Antibody Fv variants against an Actinomycetes peptidase S24/S26 domain protein

The target was the Peptidase S24/S26A/S26B/S26C domain-containing protein from Actinomycetes.

Target sequence: MVGRVFRTRVTGHHRGWRAVTVRGPSMSTALSDDDVVLARFGRSARPGDVVLVRWPARPDQLSVKRAVRPEGALWWVEGDNPFGSTDSRTLGPAEVVAVVTRRLWPRPRRL

Starting Fv, with VH and VL each numbered sequentially: VH: QITLKESGPTLVKPTQTLTLTCTFSGFSMSTEGAVVSWIRQPPGKALEWLALIFSNGFKDNNPSLKSRLTVTKDTSKNQVVLTMTNMDPVDTATYYCARINDYDTFDYWGQGTLVTVSS VL: DIQMTQSPSSLSTSVGDRVTITCRASQGISKYLAWYQQKPGKAPKLLIYEASNLQSGVASRFSGSGSGTDFTFTISSLQPEDVATYFCQQGDDDVLTFGQGTKLEIK

This is the structural model for those sequences.
């Protein structure tokens, strides 16, 4: 079970606000599949933030995870789902490309 | 050149619904990452952010006004529409549409339209 | 919501003078602060973004500094065309909020 992935194409140089769709269960119960979230690209993460990350081993995949701690220029990140997540415990640290600040749909909520 | 312009009624009675249209040029809502916002300014008072809409059609509203606001877009016409229900005299303000840039600031604004709510 | 408090609320000074306006946020907003100029009957104009970066096409006499909760806007030498209301805007929180403004006049 993999918390992946949204459809928006992203490079490490984008900045600004994007509305993105969550795919997969890894952030349950904070976020569910098909939730739409506000992502702030180009922002620095803090521990506890929900983030969009790019994996060095899988550079074409973006994942939604929780930032745990910085590791150099990268971040150790984990999914919230207690029944499993493919995250830094398997893939190592990831590059944070955006901070996810709130759910916009189906019901607005701060994250 | 990027321009935005607000259009709609300038006088509205209490309880009526206000509908304003923002028509813009020099950018398109088909461009990924485009964000258009509505902001108002009561006479002599601070600006208040109302709502925004993303290029993909999702929107976000100021929580203090959430149940009253609807924002939609028509990408082919380069238009964004604000609807605000149950108008009250305290809603008298100049209404602006503006673009949000990559630094979360409003870099281009319409000229604004004053909407007066009175009997 | 993050409240933005400006000081002073109004200011009257002479052409050529240095003008300083401050903005305080009710919580830390890092560098995510903008400054706008608004002349009577006109839309706001963006002057400064991310606390200290001058928007393209804006005169170099305008500057900004600060981070966290305390921010300063400066006009190094006031010109007659600078008569306006100036206000800050925080962009850290998703609910964008503005200062109440500082009305600047010439003696």
């Amino acid at each position: 079970m993999v918390g992946r992935v949204f459809r928006t194409r992203v490079t490490g140089h984008h900045r600004g606000w994007r509305a993105v769709t969550v795919r997969g269960p890894s952030m349950s119960t904070a976020l569910s599949d098909d939730d739409v979230v506000l992502a702030r690209f180009g922002r620095s993460a803090r521990p506890g933030d929900v983030v969009l990350v790019r994996w060095p081993a899988r550079p074409d995949q973006l994942s939604v995870k929780r930032a745990v701690r910085p590791e150099g220029a990268l971040w150790w990140v984990e999914g919230d789902n207690p029944f499993g997540s493919t995250d830094s415990r398997t893939l190592g640290p990831a590059e944070v490309v955006a901070v996810v600040t709130r759910r916009l749909w189906p019901r607005p909520r701060r994250l | 050149q990027i321009t935005l312009k607000e259009s709609g009624p300038t006088l509205v009675k209490p309880t009526q619904t206000l509908t304003l249209t923002c028509t813009f040029s020099g950018f398109s809502m088909s461009t990924e990452g485009a964000v258009v916002s509505w902001i108002r300014q009561p006479p002599g008072k601070a600006l208040e952010w109302l709502a925004l809409i993303f290029s993909n059609g999702f929107k976000d509203n100021n929580p203090s006004l959430k149940s009253r606001l609807t924002v939609t877009k028509d990408t082919s016409k380069n238009q964004v529409v604000l609807t605000m229900t149950n108008m009250d005299p305290v809603d008298t303000a100049t209404y602006y549409c503006a673009r949000i840039n990559d630094y979360d600031t409003f870099d281009y604004w319409g000229q604004g339209t004053l909407v007066t709510v009175s009997s | 919501d993050i409240q933005m408090t400006q000081s002073p609320s109004s200011l009257s000074t002479s052409v050529g003078d240095r003008v300083t306006i401050t903005c305080r946020a009710s919580q830390g907003i890092s560098k995510y602060l903008a400054w706008y100029q608004q002349k009577p009957g006109k839309a706001p104009k963006l002057l400064i973004y991310e606390a200290s970066n001058l928007q393209s096409g804006v005169a170099s006499r305008f500057s900004g500094s600060g981070s966290g909760t305390d921010f300063t806007f400066t006009i190094s030498s006031l010109q007659p065309e600078d008569v306006a209301t100036y206000f800050c805007q925080q962009g850290d929180d998703d609910v964008l909020t503005f200062g109440q403004g500082t009305k600047l006049e010439i003696k």

All structures and binding effects described here were predicted in silico rather than measured.

1. With VL Gly91Tyr, binding to the target was predicted to be better than that of the starting design. This CDR-L3 position kept its backbone hydrogen bonds to target Arg40 and Arg43, while VH Asp104 lost its salt bridge to target Arg40. The tyrosine added no contact that explained the gain. The variant became the current lead.

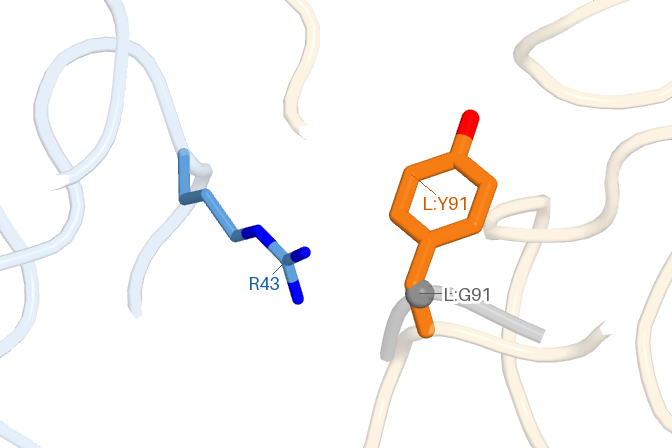
VL Gly91Tyr beside target Arg43, with the old side chain in gray, the new one in orange and the target residue in blue. Throughout, dashed lines are the polar contacts of just the one model drawn; the text counts only contacts that most of the models share.

2. For VH Glu32Asp, the model expected binding to hold. The CDR-H1 glutamate had only grazed target Arg9 and Arg18, whereas the shorter aspartate formed a salt bridge with Arg18. That pairing apparently added little, and the mutation was not retained.

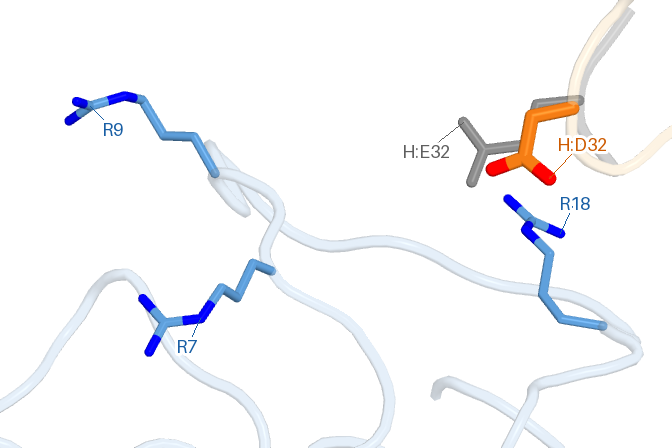
VH Glu32Asp with target Arg7, Arg9 and Arg18.

3. Under VH Lys59Thr, the interface was predicted to become stronger. Neither residue did more than brush target Leu104 from this CDR-H2 position, but VL Asp94 gained a salt bridge with target Arg102. Removing a positive charge may have eased the approach to an arginine-rich surface. The mutation was carried forward.

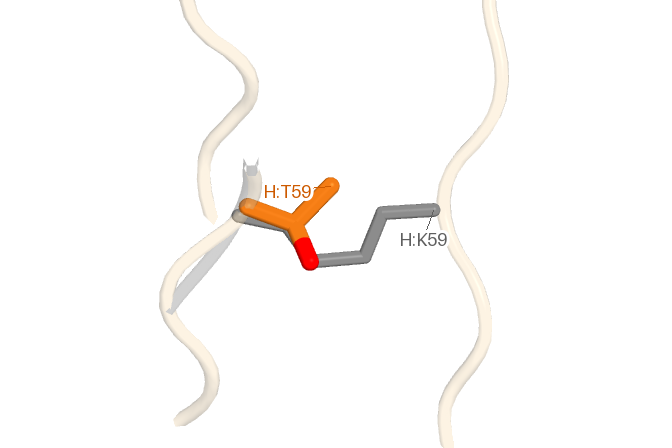
VH Lys59Thr, with no target residue near enough to be drawn.

4. VL Asp94Lys was evaluated next and was predicted to bind far more weakly than the current lead. The CDR-L3 aspartate had formed salt bridges with target Arg40 and Arg102, hydrogen-bonded to Thr101, and packed against Leu38 and Arg102. The lysine variant could not be placed reliably on the target, plausibly because charge reversal turned attraction to those arginines into repulsion. It was discarded.

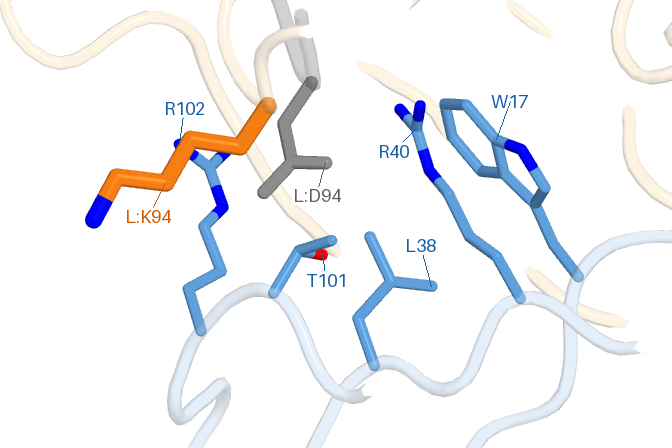
VL Asp94Lys with target Trp17, Leu38, Arg40, Thr101 and Arg102.

5. Judged against the current lead, the VH Asp60Val variant's modelled hold on the target was firmer. The CDR-H2 aspartate had paired with target Arg102 and rested against Leu104, while valine only skimmed target Leu38 and Leu104. Elsewhere, VL Asp92 gained a backbone hydrogen bond to target Arg43, VL Asp94 came to pack against target Thr101, and VL Asp93 lost a backbone hydrogen bond to target Arg40. The lost salt bridge may have been dispensable because VL Asp94 already engaged the same arginine. The valine was kept.

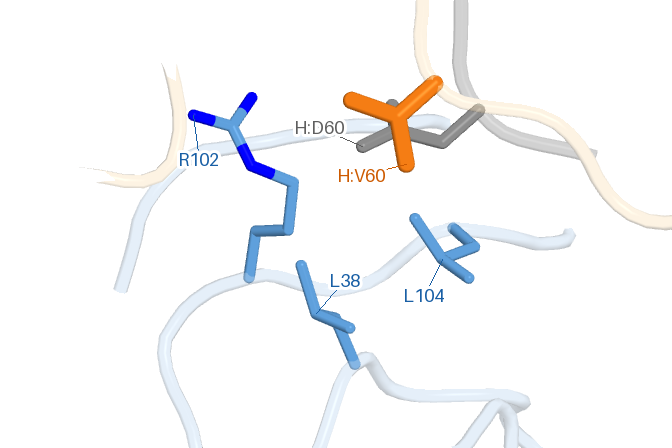
VH Asp60Val with target Leu38, Arg102 and Leu104.

6. The affinity of the VH Asp104Ser/VL Asp94Tyr variant was estimated to be far lower than that of the current lead. VH Asp104, in CDR-H3, had packed against target Gly16 and Trp17, hydrogen-bonded to Trp17, and formed salt bridges with Arg40 and Arg43. VL Asp94 had bridged target Arg40 and Arg102 and hydrogen-bonded to Thr101. No dependable bound structure emerged, and the variant was dropped. Removing both carboxylates around target Arg40 probably undid a charged network, although the share of each mutation could not be separated.

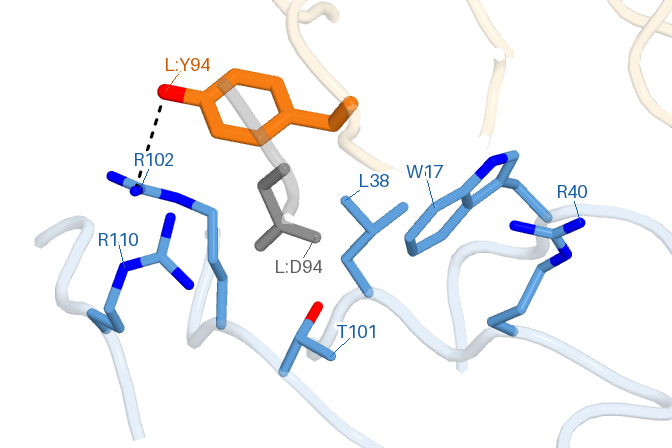
VL Asp94Tyr with target Trp17, Leu38, Arg40, Thr101, Arg102 and Arg110.

7. With VH Leu52Phe/VL Asp92Trp, binding was predicted to be much poorer. In CDR-H2, phenylalanine lay against target Trp17 as leucine had. In CDR-L3, tryptophan kept the backbone hydrogen bond to target Arg43 but replaced the salt bridges to Arg43 and Arg46 with packing. Target Arg43 also lost its salt bridge with VH Asp104 and its backbone hydrogen bond with VL Tyr91. VL Asp94 gained packing against target Trp17 and a salt bridge to Arg110, evidently without compensating. Added bulk at either site, or the lost charge, could have been responsible, and neither mutation was kept.

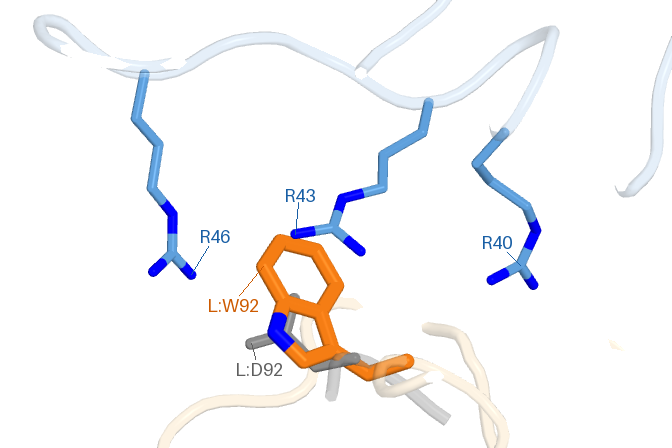
VL Asp92Trp with target Arg40, Arg43 and Arg46.

8. For VL Ser30Asp, the model expected binding to stay level. Like the serine, the CDR-L1 aspartate made only marginal contact with target Arg46. An extra negative charge that formed no salt bridge seemed to offer little, and the current lead stood.

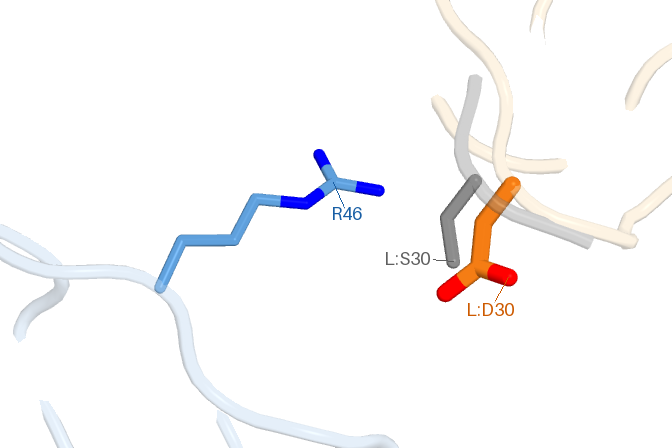
VL Ser30Asp with target Arg46.

9. Under VL Tyr91Phe, the interface was predicted to become neither stronger nor weaker. The backbone hydrogen bonds to target Arg40 and Arg43 persisted, suggesting that the tyrosine hydroxyl was not needed. VH Glu32 gained packing and a salt bridge with target Arg18, and VL Asp94 reached target Trp17, without net benefit. Tyrosine was retained.

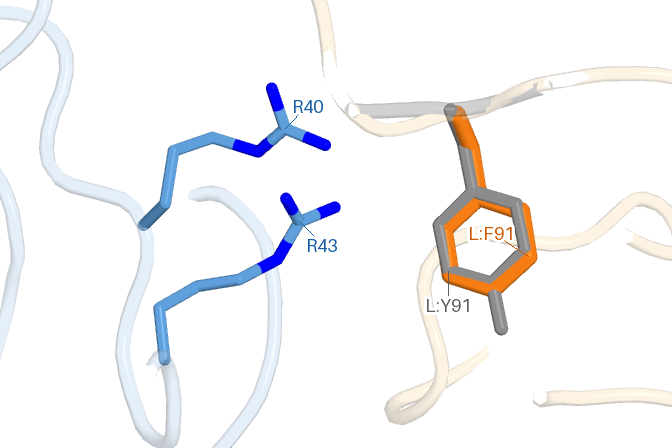
VL Tyr91Phe with target Arg40 and Arg43.

10. On evaluation, VH Phe54Leu/VL Val95Asp was predicted to bind more strongly than the current lead. The CDR-H2 phenylalanine had covered target Trp17, Arg18, Ala19 and Leu38, whereas leucine met only Ala19. The CDR-L3 valine had scarcely reached target Arg110, whereas aspartate formed salt bridges with Arg102 and Arg110. VH Glu32 gained packing and a salt bridge with target Arg18, and VH Val35 settled against target Trp17. Meanwhile, VH Asn56 and Asp104 lost hydrogen bonds to the backbone of target Ala19 and Trp17, respectively, and VH Phe58 no longer packed against target Ala19. The new charge pairs were a plausible source of the gain, but neither mutation was tested alone. Both were carried forward.

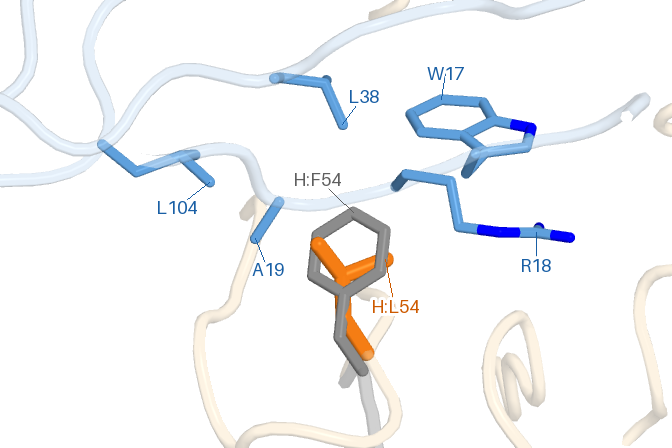
VH Phe54Leu with target Trp17, Arg18, Ala19, Leu38 and Leu104.

11. Relative to the current lead, the VL Asp95Tyr variant's computed hold was neither firmer nor looser. The salt bridges to target Arg102 and Arg110 gave way to a hydrogen bond and packing with Arg102, while VH Leu54 gained contact with target Trp17. A negative charge therefore appeared unnecessary here, perhaps because a polar aromatic side chain could also engage arginine. The aspartate stayed.

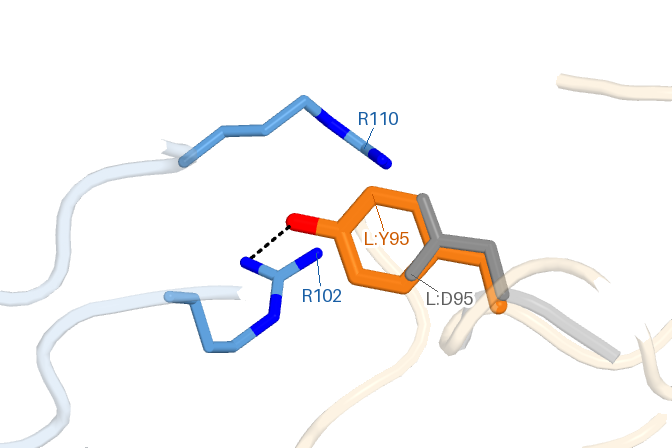
VL Asp95Tyr with target Arg102 and Arg110.

12. The affinity of the VH Glu32Asp/Phe58Ser variant was estimated to be close to that of the current lead. Aspartate kept the salt bridge to target Arg18 but not the packing. In CDR-H2, serine retained contact with target Leu104 and gave up Val36 and Trp105, while VH Leu54 gained contact with target Trp17. Unless these changes offset one another, the phenylalanine ring contributed little on this hydrophobic patch. Neither mutation was adopted.

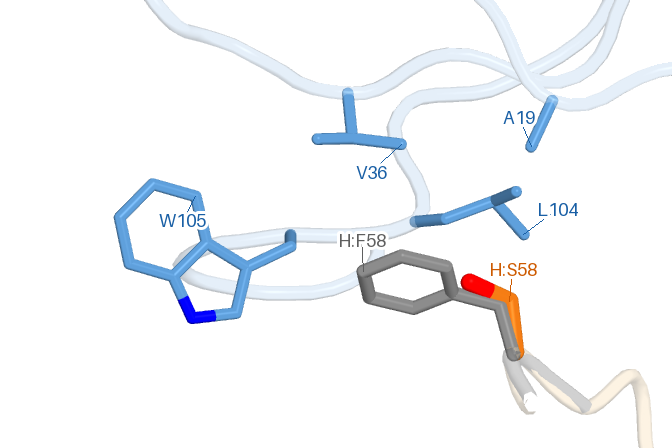
VH Phe58Ser with target Ala19, Val36, Leu104 and Trp105.

13. With VL Asp92Glu, binding was predicted to be comparable. The longer acid kept the backbone hydrogen bond to target Arg43 and the salt bridge to Arg46, but lost the salt bridge to Arg43. VL Leu96 gained packing against target Trp17. The loss may have been tolerated because VH Asp104 still paired with target Arg43. The current lead was unchanged.

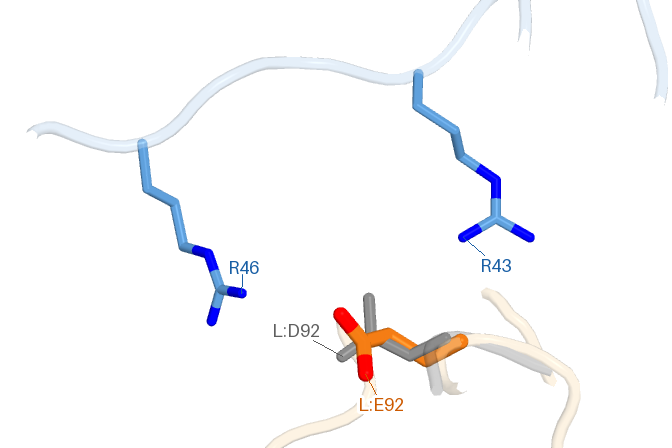
VL Asp92Glu with target Arg43 and Arg46.

14. For VL Glu50Tyr/Asp94Glu, the model expected binding to fall. The CDR-L2 glutamate had formed a salt bridge with target Arg15, whereas tyrosine found no lasting partner. VL Glu94 preserved the aspartate's contacts and added packing against target Leu38 and Arg40, and VL Asp92 gained a backbone hydrogen bond to target Arg40. As in round 7, however, target Arg43 lost its bonds with VH Asp104 and VL Tyr91. The missing charge pair, a shift imposed by the longer acid, or both could have caused the decline. The variant was set aside.

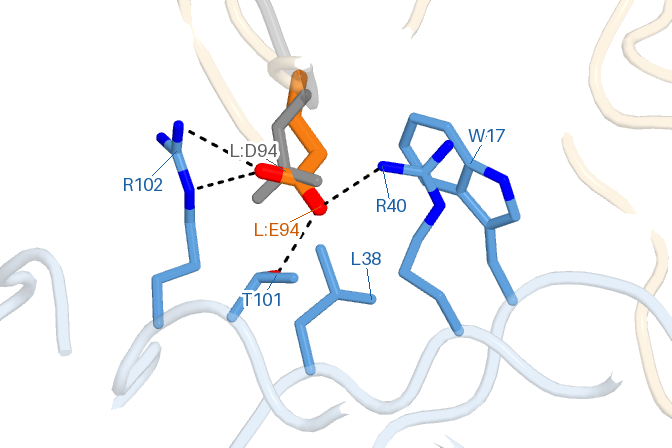
VL Asp94Glu with target Trp17, Leu38, Arg40, Thr101 and Arg102.

15. Under VL Gly28Lys, the interface was predicted to keep about the same strength. This CDR-L1 position lay at the limit of contact with target Arg46 both before and after, so the positive charge was probably too peripheral to matter. The mutation was not kept.

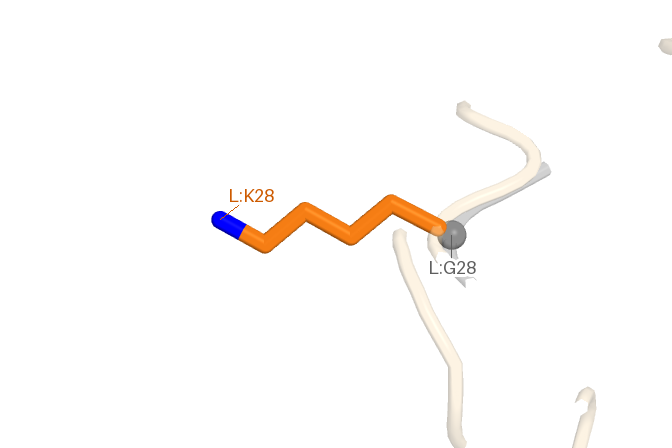
VL Gly28Lys, with no target residue near enough to be drawn.

The best design overall came from round 10 and carried VH Phe54Leu/Lys59Thr/Asp60Val with VL Gly91Tyr/Val95Asp. It was predicted to bind far better than the starting Fv, through a confidently modelled interface.

Final Fv sequence: VH: QITLKESGPTLVKPTQTLTLTCTFSGFSMSTEGAVVSWIRQPPGKALEWLALILSNGFTVNNPSLKSRLTVTKDTSKNQVVLTMTNMDPVDTATYYCARINDYDTFDYWGQGTLVTVSS VL: DIQMTQSPSSLSTSVGDRVTITCRASQGISKYLAWYQQKPGKAPKLLIYEASNLQSGVASRFSGSGSGTDFTFTISSLQPEDVATYFCQQYDDDDLTFGQGTKLEIK

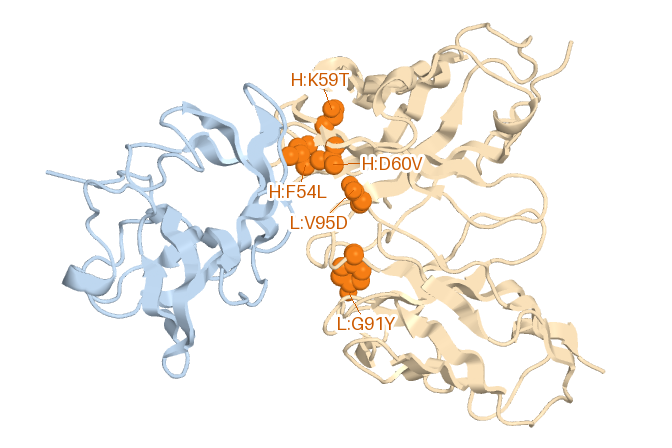
The whole final complex, with the target in pale blue, the binder in pale orange and the side chains that differ from the start as orange spheres.

Taken together, the predictions favored a binder that met the target's arginines with well-placed acids. At the center were VL Asp94, facing target Arg40, Thr101 and Arg102, and VH Asp104, facing target Trp17, Arg40 and Arg43, although only the former was mutated alone. Around them, VL Asp92 paired with target Arg43 and Arg46, VL Asp93 with target Arg110, VL Glu50 with target Arg15, and VH Glu32 with target Arg18. Either acid served at VL 92 and VH 32, and either aspartate or tyrosine at VL 95. The predictions also favored an aromatic residue over glycine at VL 91, and uncharged threonine and valine at VH 59 and 60. Aliphatic side chains at VH 35, 52 and 54 covered target Trp17 and Ala19, while the ring at VH 58 seemed optional.

The clearest thing to avoid was a positive charge at VL 94. The predictions also disfavored the paired mutations that removed acids from VH 104 and VL 94, from VL 92, or from VL 50, the latter cases both disturbing the bonds around target Arg43. Charges added at the rim, at VL 28 or 30, made little predicted difference, so the placement of a charge appeared to matter more than the binder's net charge.